The site on acylphosphatase posed a problem of mixed chemistry. Aromatic and aliphatic side chains from its helices and an adjoining loop lay among charged groups, amides and exposed backbone, so a nanobody had to cover nonpolar surface while still offering partners to the polar groups around it.

Target sequence: MKAIRLTISGRVQNVGYRRWFENQANKLGVKGYVKNLDTGDVEALVIGEETTLNILIEHGYIGPLRAEVQNIQQKEIVQFIEYTDFKMLR

Starting nanobody: EVQLVESGGGLVQPGGSLTLSCAASGFTIDDSALAWYRQAPGKKRELVAFIKSETHARYMDSVKGRFTISRDNAKNSVYLQMNSLRAEDTAVYYCAAFDDDGNIRSWGQGTLVTVSS

This is the structural model for those sequences.
């Protein structure tokens, strides 16, 4: 099990990106959250098996049709809160 | 009926090239994101490349510089040019189309690429 914080930049707010990301994470069994930041970026915490997380991150560049992801920064998190699901946050 | 039909697979030696084609019917690709996936024996299907527009494409790291995804809206088709092929590129390659929500609306049936000396 590995935890990664993602900072997703580009045209990613108000285009359905968080709902899309939640759906992808749930299909893969990834735990954590996705939320909008005041900077205009999207933040996700993704917790799961490393190869599964890599799949989710690569798909994270796709997003819904109106999204335009420019970059996904990754930071591995050593100490993290347990999550039982994946949720889109407000 | 929405259909995607892949073609262009075959047997090729390492270092060789192939062009895969995917013809869409039942919808126009003009405003769709399209992708190529591949599945090697005993492995999960994995994203290889996607294209949202002629200027917005992305590739998995292991194929960057070797593969090029492109679209021809007039022919309702998407292509994958594969150069400098390696044994690890051996897989069934699938075309996929995405709906407006970013979910896969349909898959093709696949075309086999075998890279072997």
């Amino acid at each position: 099990m590995k935890a990664i914080r993602l900072t997703i930049s580009g045209r990613v707010q108000n285009v359905g990106y968080r709902r899309w990301f939640e759906n992808q994470a749930n299909k893969l069994g990834v735990k954590g959250y996705v939320k909008n930041l005041d900077t205009g970026d999207v933040e996700a915490l993704v917790i799961g098996e490393e190869t599964t997380l890599n799949i989710l991150i690569e798909h994270g560049y796709i997003g819904p049709l109106r999204a335009e992801v420019q970059n996904i920064q990754q930071k591995e998190i050593v100490q993290f809160i347990e999550y039982t699901d994946f949720k889109m946050l407000r | 009926e929405v259909q995607l039909v892949e073609s262009g697979g075959g047997l090729v030696q390492p270092g060789g090239s192939l062009t895969l084609s995917c013809a869409a019917s039942g919808f126009t690709i003009d405003d769709s994101a399209l992708a190529w996936y591949r599945q090697a024996p005993g492995k999960k299907r994995e994203l290889v490349a996607f294209i949202k527009s002629e200027t917005h494409a992305r590739y998995m790291d292991s194929v960057k510089g070797r593969f090029t995804i492109s679209r021809d809206n007039a022919k309702n088709s998407v292509y994958l040019q594969m150069n400098s092929l390696r044994a690890e590129d051996t897989a069934v390659y699938y075309c996929a189309a995405f709906d407006d929500d970013g979910n896969i609306r349909s898959w093709g049936q696949g075309t086999l690429v075998t890279v072997s000396s």

All structures and binding effects described here were computed, and none was tested experimentally. Residues were numbered sequentially along each chain, without an antibody numbering scheme.

In the starting model, binder residues L47, F50, K52 and F98 gathered around target I62, and K52 hydrogen-bonded to the target backbone at I62, P64 and A67. Framework Y37 bonded to target H59, while CDR3 reached target W20, Q24 and L65. Each variant was compared with the parent sequence, meaning the best design up to that point.

The first variant combined S32L in CDR1 with D100E in CDR3. S32 had grazed target L65, and D100 had shared a backbone-to-backbone hydrogen bond with it. Carrying both substitutions, the binder was predicted to attach about as firmly as before, and neither was kept. E100 preserved the bond, which needs no particular side chain, while L32 found no stable contact.

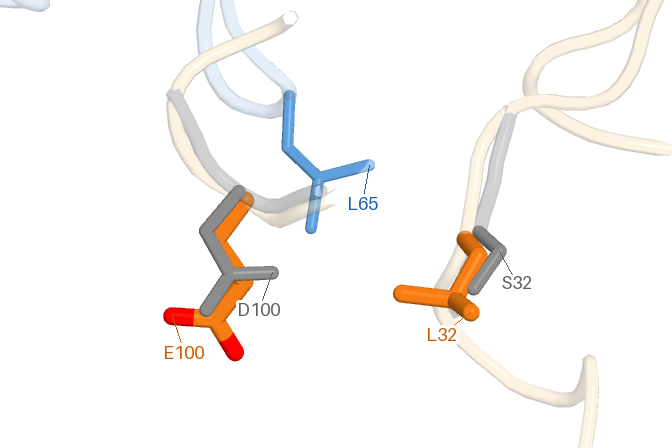
D100E and S32L are shown near target L65, with old side chains in gray, new ones in orange and target residues in blue. Here and below, any dashes link polar atoms that lie close in one sampled model; the description keeps to bonds found in a majority of the models.

R58K in CDR2 was paired with F98Y in CDR3, where the old residues had rested on target Y61 and I62, respectively. Taken together, the two appeared to disfavor modeled binding and were dropped. The complex could not be placed reliably, so neither substitution could be singled out.

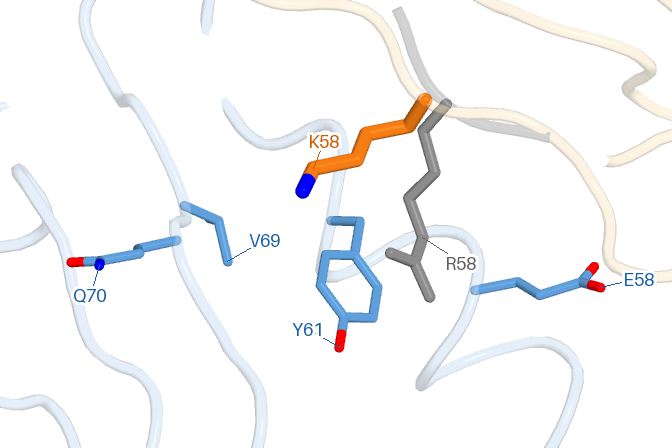
R58K is shown with target E58, Y61, V69 and Q70.

F50L replaced the CDR2 ring that lay against target Y61 and I62. It worsened predicted binding sharply and was rejected. No dependable pose emerged, but leucine probably could not cover both nonpolar side chains as the broader phenyl ring had.

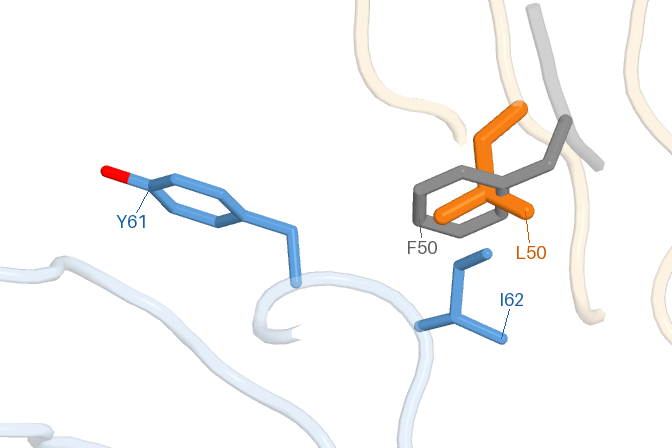
F50L is shown with target Y61 and I62.

H56G removed a CDR2 side chain that had leaned on target E68. Placed in the parent sequence, it left computed binding about where it was and was not adopted. Glycine made no lasting contact, suggesting that the histidine had contributed little.

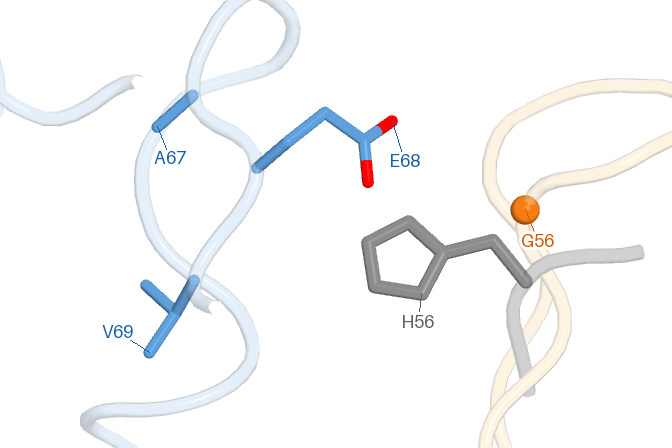
H56G is shown with target A67, E68 and V69.

R58Q exchanged the arginine on target Y61 for a shorter, neutral amide. With this substitution engineered in, the binder was expected to be a looser partner, and the parent sequence stood. The pose was uncertain, though losing a flat, charged guanidinium group beside an aromatic ring was a plausible cause.

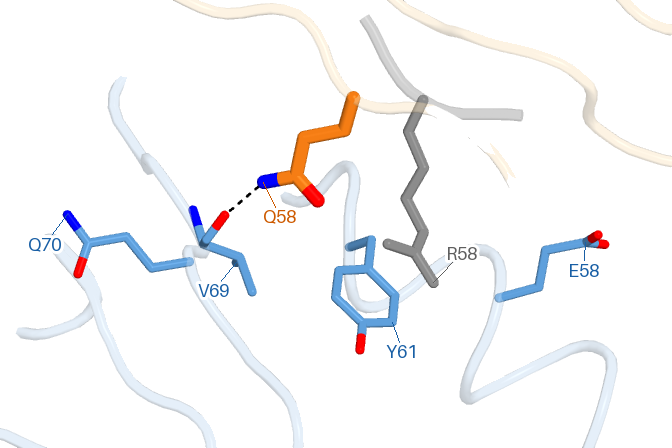
R58Q is shown with target E58, Y61, V69 and Q70.

S32A and H56F altered the residues that had brushed target L65 and rested against target E68, respectively. Carrying the pair, the binder was predicted to hold with much the same firmness, and the pair was set aside. A32 and F56 reproduced the old contacts, and a phenyl ring presumably had little extra to offer a glutamate.

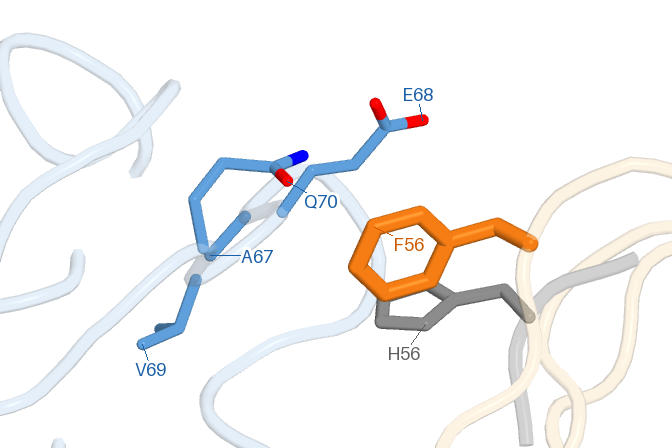
H56F is shown with target A67, E68, V69 and Q70.

D100E was next made alone, at the residue whose backbone bonded to that of target L65. Taken on its own, it appeared to favor binding in the model, and it entered the parent sequence. E100 made the same bond, so the contacts did not explain the gain. The comparison suggested that S32L had offset this benefit in the first variant.

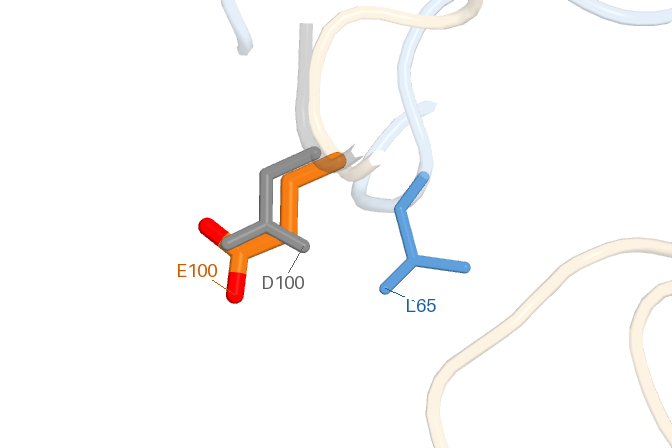
D100E is shown with target L65.

D101T changed a CDR3 aspartate that only skimmed target W20 and P64. It tended to leave predicted binding alone and was not retained. Threonine touched the same residues just as lightly, probably too lightly for the lost charge to matter.

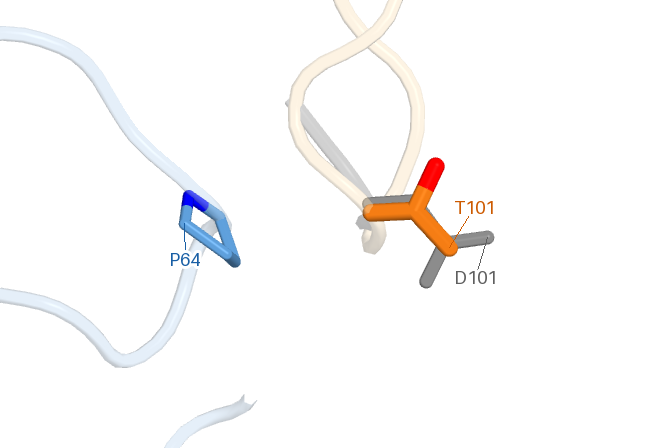
D101T is shown with target P64.

F50V and D101M together replaced the ring on target Y61 and I62 and the aspartate near target W20 and P64. Placed in the parent sequence, they shifted computed binding very unfavorably and were discarded. No trustworthy pose remained. The earlier F50L result made loss of the ring the likelier cause, although a cost from methionine could not be excluded.

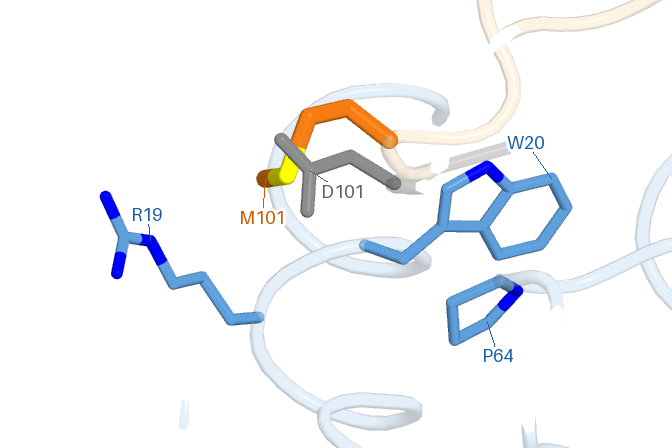
D101M is shown with target R19, W20 and P64.

R58Q was repeated with E100 present, again replacing the arginine on target Y61. So engineered, the binder was again predicted to be a looser partner, and arginine stayed. Q58 still lay against Y61 and added a hydrogen bond to the backbone of target V69, but the bond between binder Y37 and target H59 disappeared. The new bond apparently did not repay what was lost.

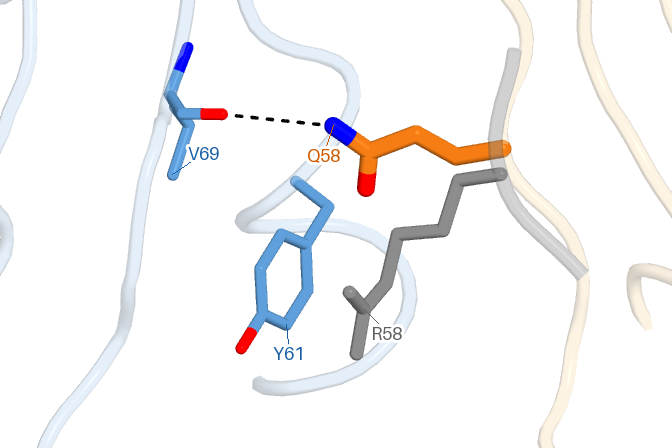
R58Q is shown with target Y61 and V69.

N103E put an acid in place of the CDR3 amide that hydrogen-bonded to target Q24. Carrying it, the binder was expected to attach with about equal firmness, so asparagine remained. E103 bonded to target N23 and Q24 and formed a salt bridge with target K27. The cost of stripping water from these polar groups may have canceled the added attraction.

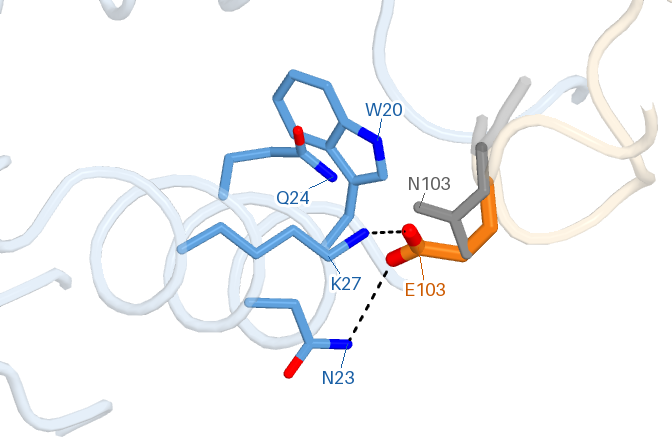
N103E is shown with target W20, N23, Q24 and K27.

H56P and I104P introduced prolines into CDR2 and CDR3. H56 had touched target E68, whereas I104 had no regular partner on the target. Taken together, they appeared to disfavor modeled binding and were dropped. Neither proline held a contact, although binder K44 now met target I55. Since glycine had been tolerated at position 56, backbone restriction by one or both prolines seemed a likelier cause than the missing histidine.

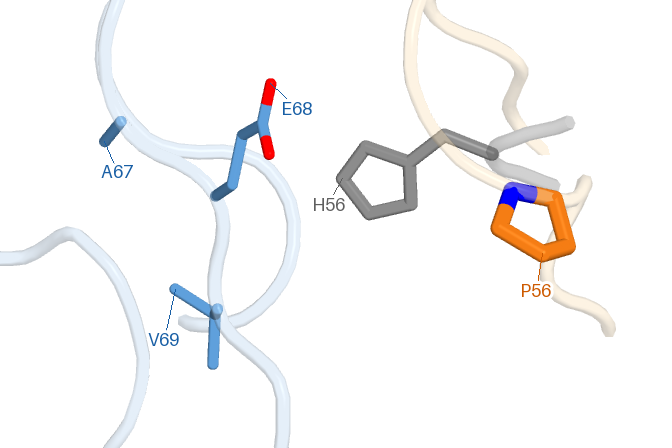
H56P is shown with target A67, E68 and V69.

D31E lengthened a CDR1 acid in marginal contact with target L65. It tended to leave computed binding unchanged and was not kept. E31 stayed equally peripheral, where an extra methylene probably had little to engage.

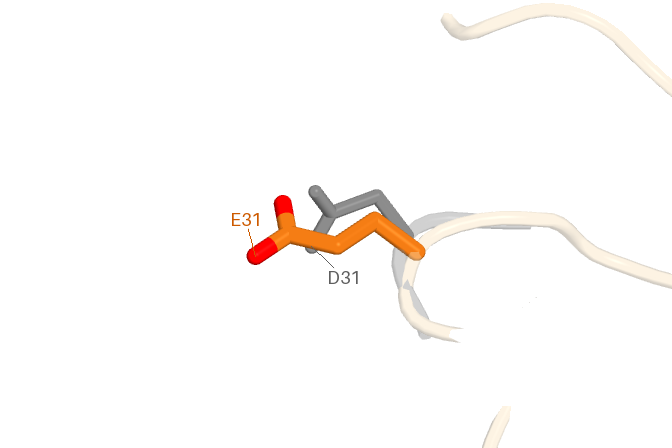
D31E is shown with no target residue near enough to be drawn.

A33I in CDR1 was combined with E100F in CDR3. A33 had scarcely reached target L65, and E100 had bonded to its backbone. Placed in the parent sequence, the pair shifted predicted binding favorably, and both were carried forward. I33 nestled against target W20, I62, P64 and L65, and binder K52 gained contact with L65, while F100 lost the backbone bond and had no consistent contact. Filling of a nonpolar hollow by isoleucine was a reasonable explanation, but neither substitution was tested alone.

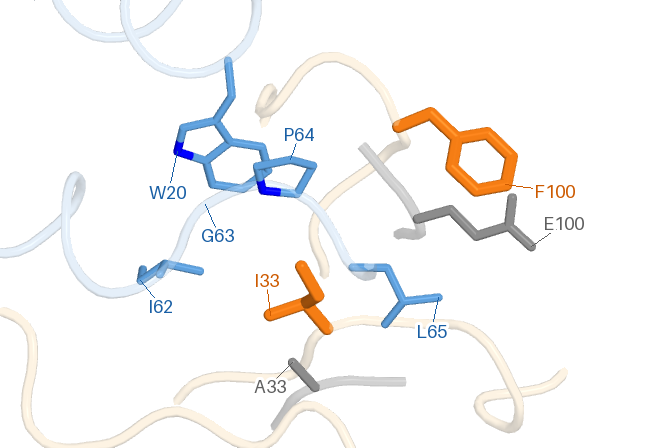
A33I and E100F are shown with target W20, I62, G63, P64 and L65.

I33Y then replaced the isoleucine seated among target W20, I62, P64 and L65. With tyrosine engineered in, the binder was expected to be a far looser partner, and I33 was retained. The model gave no reliable arrangement, but the long, rigid phenol was probably too large for the space.

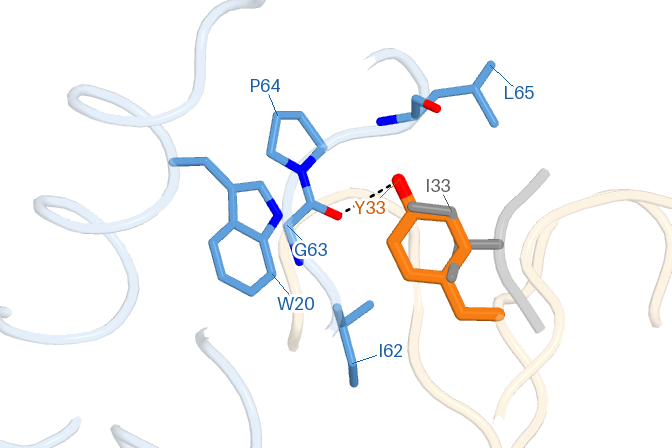
I33Y is shown with target W20, I62, G63, P64 and L65.

N103H replaced an asparagine that, in the current parent sequence, hydrogen-bonded to target K27. Carrying it, the binder was predicted to attach much more firmly, and the substitution was kept. H103 lay against target N23 and made no bond to K27. Its flat ring may have covered this part of the helix without the desolvation cost of glutamate, although so modest a change in contacts did not fully explain so large a gain.

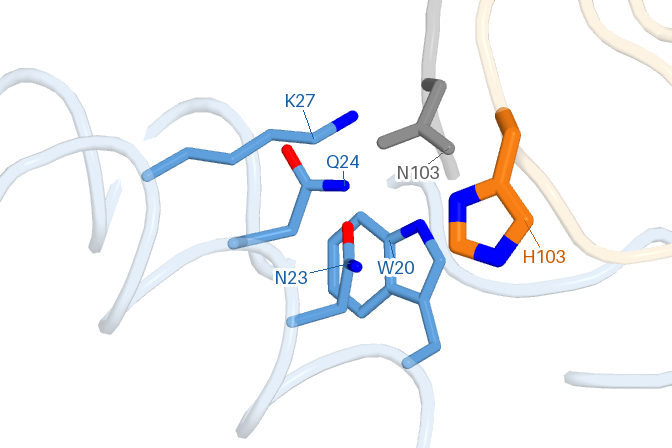
N103H is shown with target W20, N23, Q24 and K27.

The best design overall differed from the start by A33I, D100F (by way of glutamate) and N103H. Its predicted binding was far better than that of the starting nanobody, and its interface was modeled with confidence.

Final nanobody: EVQLVESGGGLVQPGGSLTLSCAASGFTIDDSILAWYRQAPGKKRELVAFIKSETHARYMDSVKGRFTISRDNAKNSVYLQMNSLRAEDTAVYYCAAFDFDGHIRSWGQGTLVTVSS

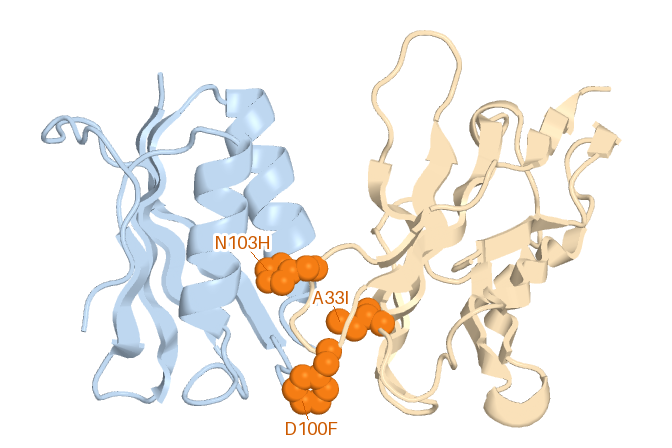
The whole final complex is shown with the target in pale blue, the binder in pale orange and the side chains that differ from the start as orange spheres.

The predictions favored a binder that covered target Y61, I62 and L65 with well-fitted side chains. This meant phenylalanine at binder position 50, arginine at 58 beside target Y61, and a branched aliphatic residue at 33, whose benefit was seen only together with F100. In the final model, F100 had recovered the backbone bond to target L65 and lay against L65 and R66. At position 103, histidine against target N23 was preferred to asparagine, whereas glutamate brought extra polar contacts without predicted benefit.

Around these, binder K52 bonded to the target backbone at I62, P64 and A67, Y37 bonded to target H59, the backbone of G102 bonded to target W20, and L47 rested on target I62. None of these binder residues was varied, so their importance was inferred from contacts alone. Binder positions 31, 32, 56 and 101 offered no evident gain among the substitutions tried. The predictions argued against smaller aliphatic residues at 50, tyrosine at 33, glutamine at 58, the pairing of R58K with F98Y, and the paired prolines at 56 and 104.